Designing an antibody Fv against a CENP-V/GFA domain protein

The target is a CENP-V/GFA domain-containing protein from Hyphomicrobiales, possibly a single domain of it. The site spans several strands, a short helical stretch and neighbouring loops.

Target sequence: MRIRTGSCLCGAVGYRVEGEPLRVGLCHCADCRKSSGSAFVFFAVWPRRAFSHSGEIATFAGRSFCPACGSRLFCLREDAAEIRLGSLDSPPTDLAGS

Starting Fv: VH: EVQLVESGGGLVQPGGSLRLSCAASGFTSGFTAAHWVRQAPGKGLEWVAYISYNVKNKYYADSVKGRFTISADTSKNTAYLQMNSLRAEDTAVYYCARRYDNGYEPLFVLAYWGQGTLVTVSS VL: DIQMTQSPSSLSASVGDRVTITCRASQSINSFLAWYQQKPGKAPKLLIYSASSLQSGVPSRFSGSRSGTDFTLTISSLQPEDFATYYCQQYIDYPYTFGQGTKVEIK

Every structure and binding effect here is computed by a model that predicts and assesses the interface; nothing is measured. Numbering runs sequentially along each chain, with antibody residues marked VH or VL and target residues unmarked. Each round alters the baseline, the best design so far.

What happens with tyrosine in place of VL Phe32, phenylalanine in place of VL Tyr91 and threonine in place of VL Tyr94? VL Phe32 lies across Gly14 to Arg16 and Ser52 to Ser54. The VL Tyr91 backbone hydrogen-bonds to Arg16, while VL Tyr94 touches Ile3 and bonds to Arg16 and Glu18. The variant ranks far worse and is dropped. It cannot be placed reliably, so crowding by the added hydroxyl and loss of the VL Tyr94 ring are only possible explanations.

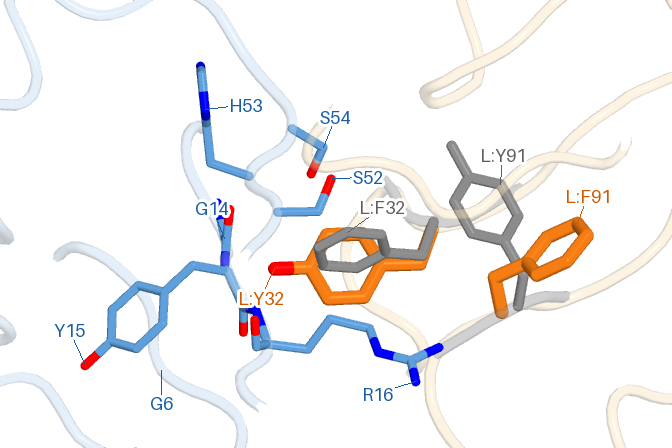
Tyrosine in place of VL Phe32 and phenylalanine in place of VL Tyr91, overlaid on the earlier pose near Tyr15 and Arg16, with old side chains gray, new ones orange and target residues blue. In every panel, a dashed line is a polar contact in that particular model; the description keeps to bonds found in a majority of the models.

How about glycine in place of VH Ser29 and asparagine in place of both VH Asp101 and VL Phe32? The VH residues hold Arg49, by a backbone hydrogen bond and a salt bridge respectively, and the phenylalanine covers the strands. The predicted loss is large, and the baseline stands. No dependable pose emerges; removing a charge and a broad ring plausibly weakens separate parts of the interface at once.

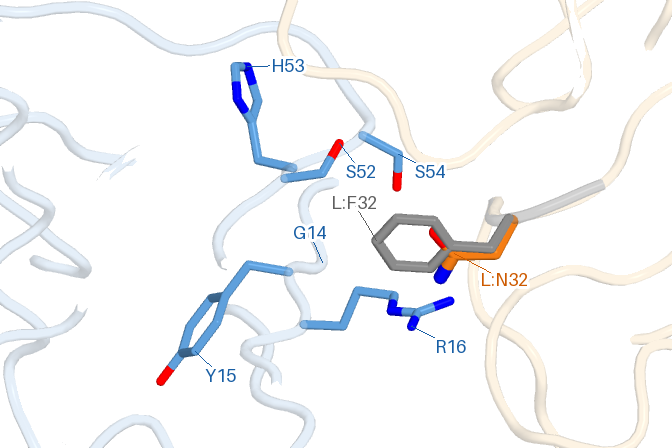
Asparagine in place of VL Phe32, overlaid on the earlier pose beside Gly14 to Arg16 and Ser52 to Ser54.

What follows from serine in place of VH Asn102, threonine in place of VH Pro106 and histidine in place of VL Asn30? VH Asn102 has no lasting contact, the proline rests on Arg48 with a backbone bond to Ser52, and VL Asn30 hydrogen-bonds to Gly11, Gly14 and Ser54. This ranks better and becomes the baseline. Threonine keeps the Ser52 bond and leans on Arg49. Histidine lies against Ser7 and Gly14, bonding to Asp89 and the Gly6 backbone. Its polar ring may suit that acidic neighbour, though the credit stays shared.

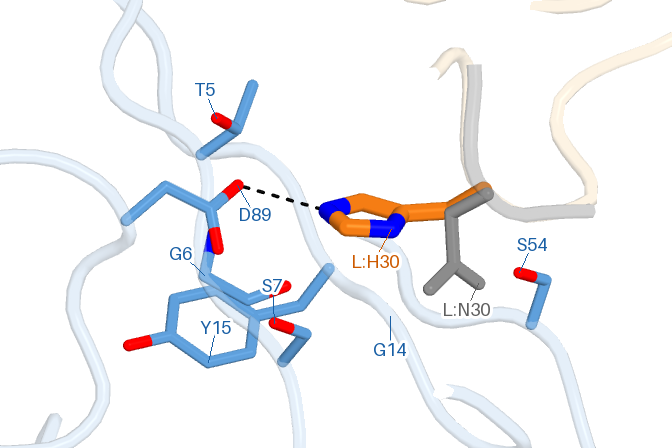
Histidine in place of VL Asn30, with Gly6, Ser7, Gly14 and Asp89.

What does leucine in place of VH Phe108 do, alongside serine in place of VL His30? The phenylalanine sits among Arg16, Glu18, Ala50, Phe51 and Ser52, and the histidine reaches Asp89. The pair is predicted to diminish binding sharply and is discarded. The pose is uncertain, but both side chains shrink, and leucine probably cannot fill the ring's central space.

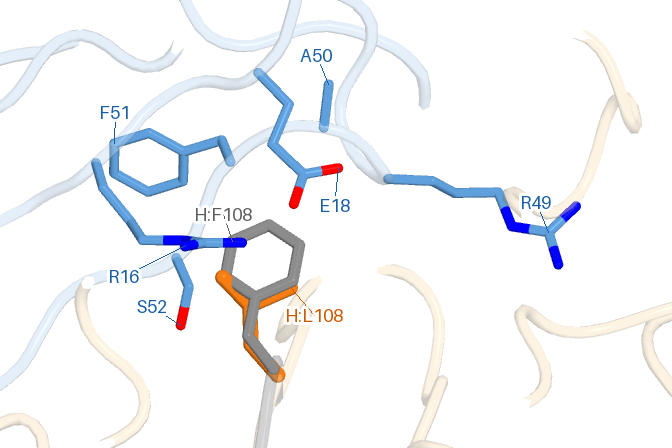
Leucine in place of VH Phe108, with Arg16, Ala50, Phe51 and Ser52.

How does the design fare with phenylalanine in place of both VH Tyr50 and VL Tyr94, and glutamate in place of VH Tyr53? The first two tyrosines hydrogen-bond to Glu18; the third lies against Arg49. It ranks worse and is set aside. Glutamate forms a salt bridge with Arg49, and the phenylalanines still touch Met1 and Ile3, but their bonds to Glu18 vanish with the hydroxyls. That, plus lost bonds from VH Phe31 and VH Arg99 to Arg49, likely outweighs the new contacts.

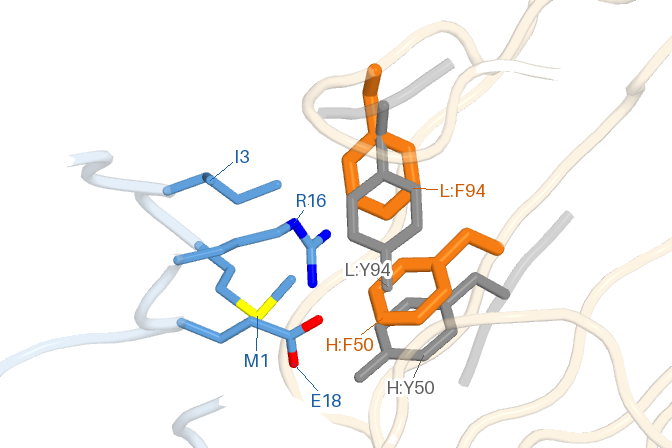
Phenylalanine in place of VL Tyr94 and VH Tyr50, with Met1, Ile3, Arg16 and Glu18.

And methionine in place of VH Asn57, with asparagine in place of VL Ser50? VH Asn57 touches Met1, and the serine just grazes Ser54. The result is a predicted gain, and both replacements carry forward. Methionine settles on Glu18 and Gly19, asparagine meets Ser54 more fully, VH Tyr104 gains contact with Glu78, and the VH Ser29 backbone bonds to Arg49. The longer side chains seem to fill gaps at the edges.

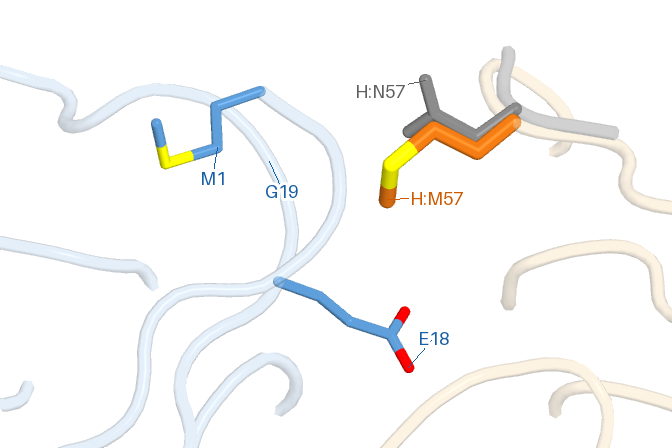
Methionine in place of VH Asn57, with Met1, Glu18 and Gly19.

What if asparagine returns in place of VL His30 and serine in place of VL Asn50? These currently bond to Gly6 and Asp89 and rest on Ser54, respectively. The variant ranks worse, so the baseline holds. Asparagine recovers its bonds to Gly11, Gly14 and Ser54 but misses Asp89, while serine only brushes His53 and Ser54. Either shortened reach could be responsible.

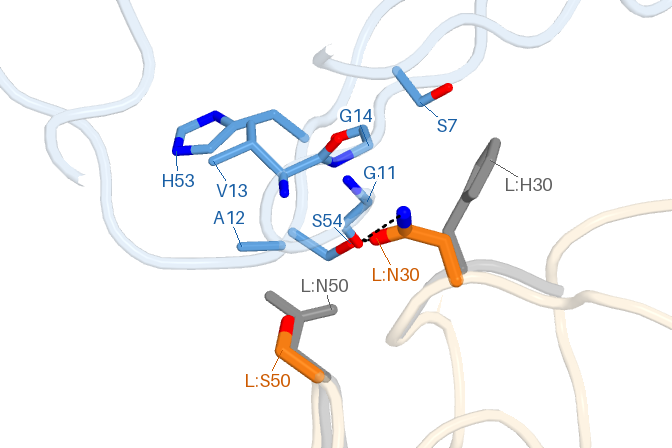
Asparagine in place of VL His30 and serine in place of VL Asn50, with Gly11, Gly14 and Ser54.

What about serine in place of both VH Thr106 and VL Asn50? Threonine touches Arg49 and bonds through its backbone to Ser52; asparagine contacts Ser54. A predicted loss follows, and neither is kept. VH Ser106 still touches Arg49 but loses the Ser52 bond, perhaps because an unbranched residue leaves the loop looser. The thinner contact of VL Ser50 could equally explain it.

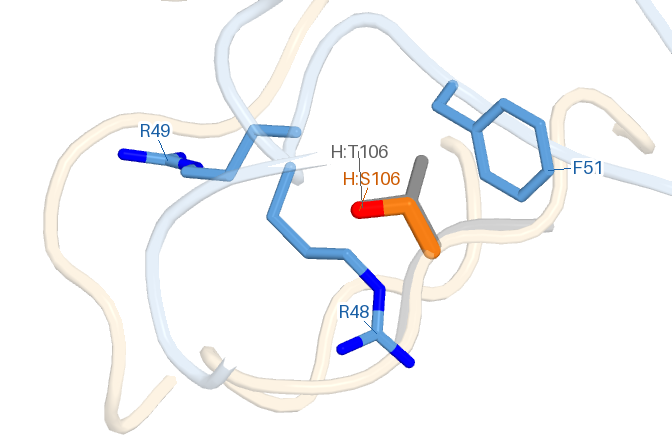
Serine in place of VH Thr106, with Arg48, Arg49 and Phe51.

Where do glutamate in place of VH Tyr50, glutamine in place of VL Asn50 and alanine in place of VL Ile92 lead? The old residues engage Glu18, Ser54 and Thr5, in that order. The design ranks far worse and is dropped. Glutamine adds hydrogen bonds to Ser52 and His53, but alanine hardly reaches Thr5, and glutamate sits close to Glu18. Trading a hydrogen bond for repulsion between acids is the likeliest cost.

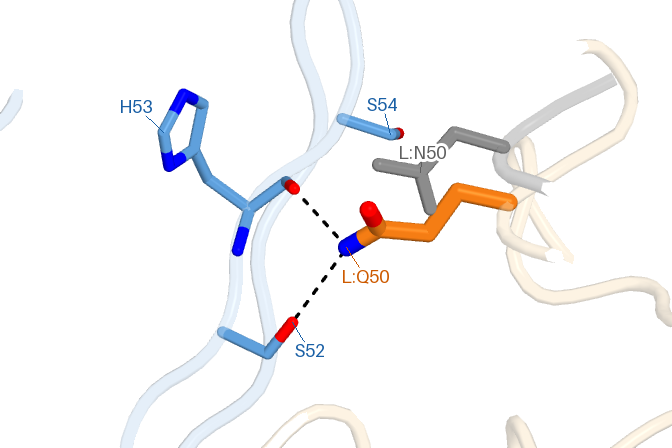
Glutamine in place of VL Asn50, with Ser52, His53 and Ser54.

What comes of leucine in place of VH Ser29, methionine in place of VH Arg99 and valine in place of VL Ile92? The serine backbone bonds to Arg49, the arginine pairs with Glu18 and bonds to the Arg49 backbone, and isoleucine rests on Thr5. The combination is predicted to boost binding and becomes the baseline. Yet leucine and valine merely skim the target, and methionine makes no persistent contact, so the contacts do not explain the gain. Removing a positive charge near Arg16 and Arg49 is one possibility.

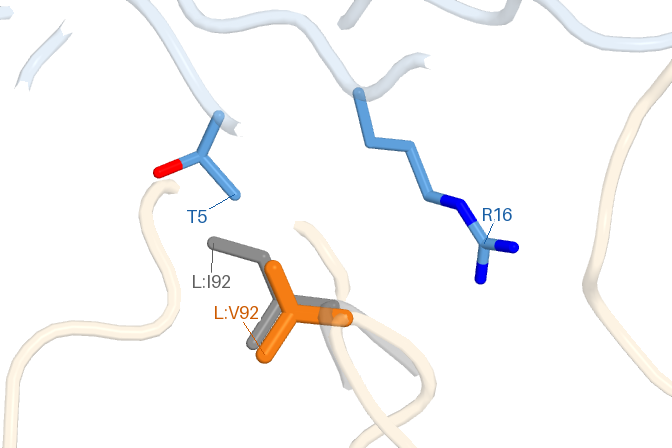
Valine in place of VL Ile92, with Thr5 and Arg16.

How does the interface take arginine in place of both VH Tyr50 and VH Tyr104, with glutamate in place of VL Phe32? The tyrosines bond to Glu18 and Glu78, respectively, and the phenylalanine spans the strands. The predicted loss is large, leaving the baseline unchanged. No trustworthy pose results. Although each new charge has a potential partner nearby, it presumably cannot substitute for an aromatic surface.

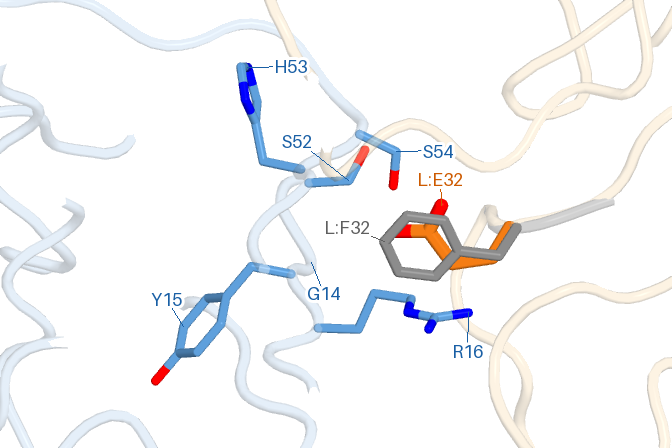
Glutamate in place of VL Phe32, overlaid on the earlier pose beside Gly14 to Arg16 and Ser52 to Ser54.

What of phenylalanine in place of VH Tyr104 and leucine in place of VL Tyr91? VH Tyr104 touches and hydrogen-bonds to Glu78, and the two backbones bond to Arg48 and Arg16, respectively. This ranks worse and is not kept. Phenylalanine retains Arg48 but loses Glu78, leucine scarcely meets Arg16, and VH Phe108 slips from Ala50 and Ser52. Both the missing hydroxyl and weaker support for the central ring may contribute.

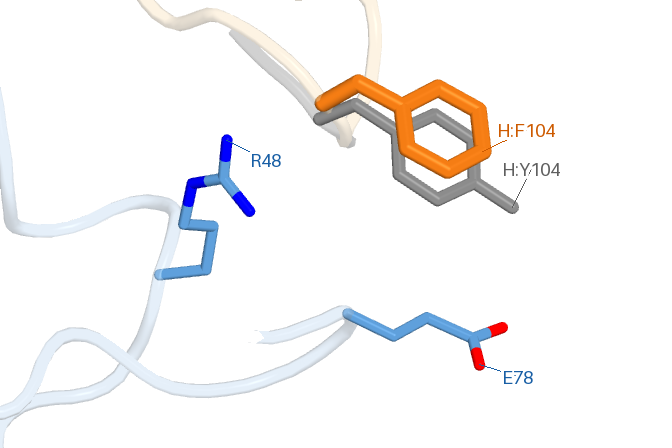
Phenylalanine in place of VH Tyr104, with Arg48 and Glu78.

What happens with asparagine in place of VH Met57, aspartate in place of VH Met99 and isoleucine in place of VL Val92? VH Met57 touches Gly19, VH Met99 has no regular partner, and valine grazes Ile3, Thr5 and Arg16. The ranking is about level, so the baseline stays. Asparagine contacts Glu18, isoleucine contacts Thr5, and aspartate finds no steady partner either. VH position 99 apparently does not require methionine, though opposing effects could cancel.

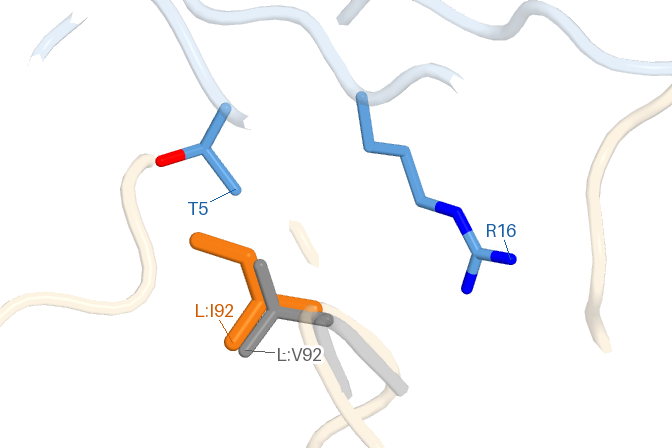
Isoleucine in place of VL Val92, with Thr5 and Arg16.

And asparagine in place of both VH Met99 and VL His30, with serine in place of VL Asn50? Methionine stands clear, histidine meets Gly14 and Asp89, and VL Asn50 meets Ser54. These replacements are predicted to diminish binding and are discarded. VH Asn99 also stands clear, VL Asn30 holds Gly14 without Asp89, and serine only skims Ser54. The same VL pair lost ground earlier, making it the probable cause.

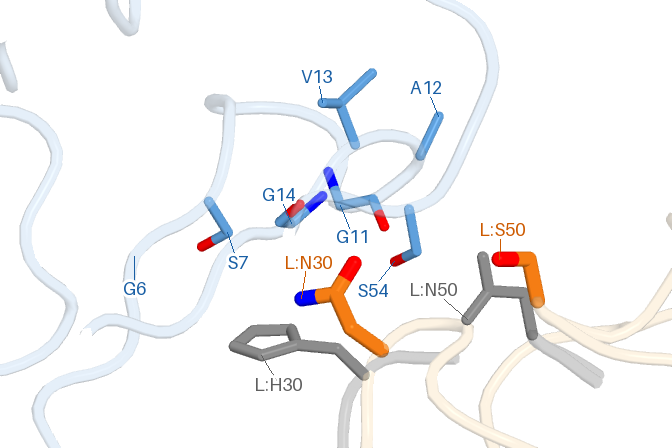
Asparagine in place of VL His30 and serine in place of VL Asn50, with Gly6, Gly14 and Ser54.

How do glutamate in place of VH Asp101, aspartate in place of VL Ser31 and lysine in place of VL Tyr94 fare? VH Asp101 pairs with Arg49, serine brushes Ser54, and tyrosine engages Arg2, Ile3, Arg16 and Glu18. The variant ranks far worse and is dropped. Glutamate preserves the salt bridge and VL Asp31 remains peripheral, but lysine only grazes Met1 and Ile3. Losing the tyrosine's network looks like the main damage.

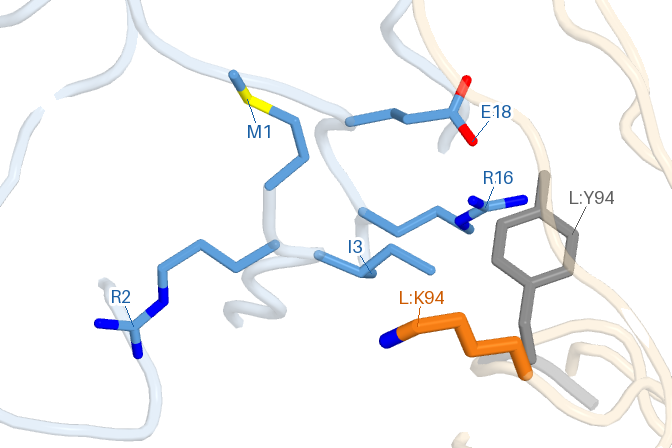
Lysine in place of VL Tyr94, with Arg2, Ile3, Arg16 and Glu18.

What results from leucine in place of VH Asp101 and glutamine in place of VH Tyr104? Aspartate forms the salt bridge with Arg49, while tyrosine holds Glu78 and, through its backbone, Arg48. There is a predicted loss, and the baseline remains. Leucine has no stable contact, and glutamine keeps only the backbone bond, suggesting that the charge pair, the Glu78 contact or both matter.

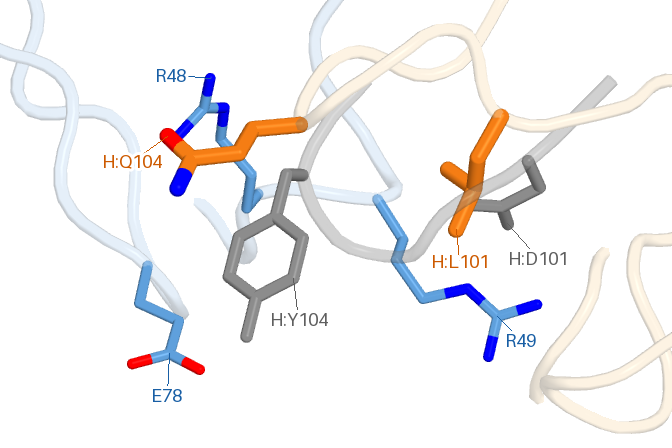
Glutamine in place of VH Tyr104 and leucine in place of VH Asp101, with Arg48, Arg49 and Glu78.

What if serine returns in place of VH Leu29 and isoleucine in place of VL Val92? Leucine lightly touches Arg49, and valine skims Ile3, Thr5 and Arg16. Predicted binding is essentially unchanged, and the baseline is retained. Serine likewise just brushes Arg49, while isoleucine regains Thr5. Since this variant keeps only VH Met99 of the three replacements adopted together, replacing VH Arg99 probably accounts for that earlier gain.

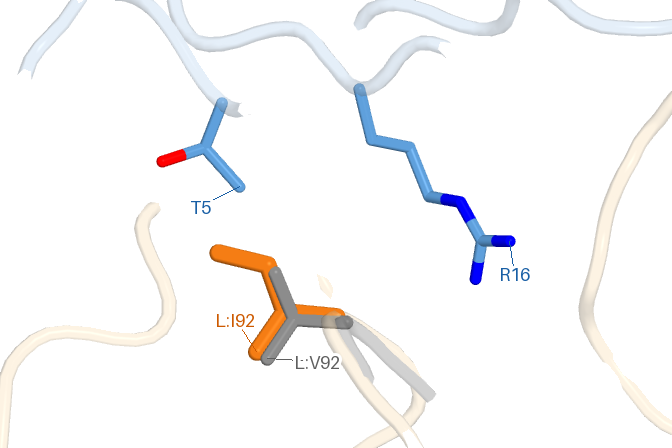
Isoleucine in place of VL Val92, beside Thr5 and Arg16.

The best design overall carries VH Leu29, VH Met57, VH Met99, VH Ser102, VH Thr106, VL His30, VL Asn50 and VL Val92. It ranks far better than the start, with a confidently predicted interface.

Final Fv: VH: EVQLVESGGGLVQPGGSLRLSCAASGFTLGFTAAHWVRQAPGKGLEWVAYISYNVKMKYYADSVKGRFTISADTSKNTAYLQMNSLRAEDTAVYYCARMYDSGYETLFVLAYWGQGTLVTVSS VL: DIQMTQSPSSLSASVGDRVTITCRASQSIHSFLAWYQQKPGKAPKLLIYNASSLQSGVPSRFSGSRSGTDFTLTISSLQPEDFATYYCQQYVDYPYTFGQGTKVEIK

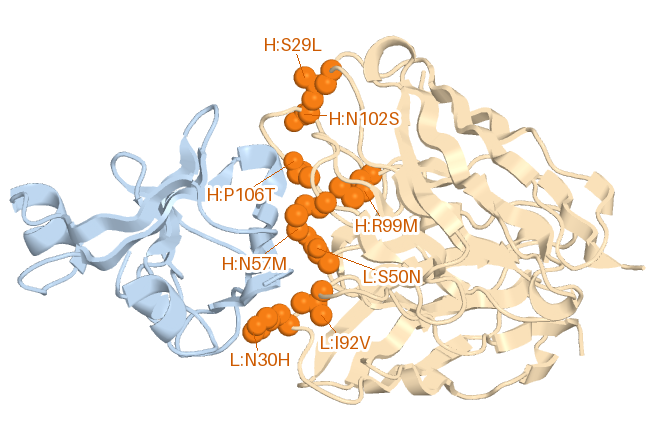
The whole final complex, with the target pale blue, the binder pale orange and side chains that differ from the start as orange spheres.

So what does this target want? With the caution that replacements came in groups, the predictions favor an aromatic core: VL Phe32 across the strands and VH Phe108 among Arg16, Ala50 and Ser52. They favor tyrosines facing the acids, VH Tyr50 and VL Tyr94 at Glu18 and VH Tyr104 at Glu78, along with VL Tyr91 beside Arg16 and an acid at VH position 101 for Arg49. Around the rim, they prefer VL His30 reaching Asp89, VL Asn50 against Ser54 and a VH Thr106 backbone bonded to Ser52, while VH position 29 and VL position 92 tolerate some variation.

The predictions argue against shrinking the core rings or trading them for charges, stripping the hydroxyls that meet the glutamates, and placing an acid against Glu18 at VH position 50. They also disfavor arginine at VH position 99, a reminder that a residue can form a salt bridge and still be worth replacing.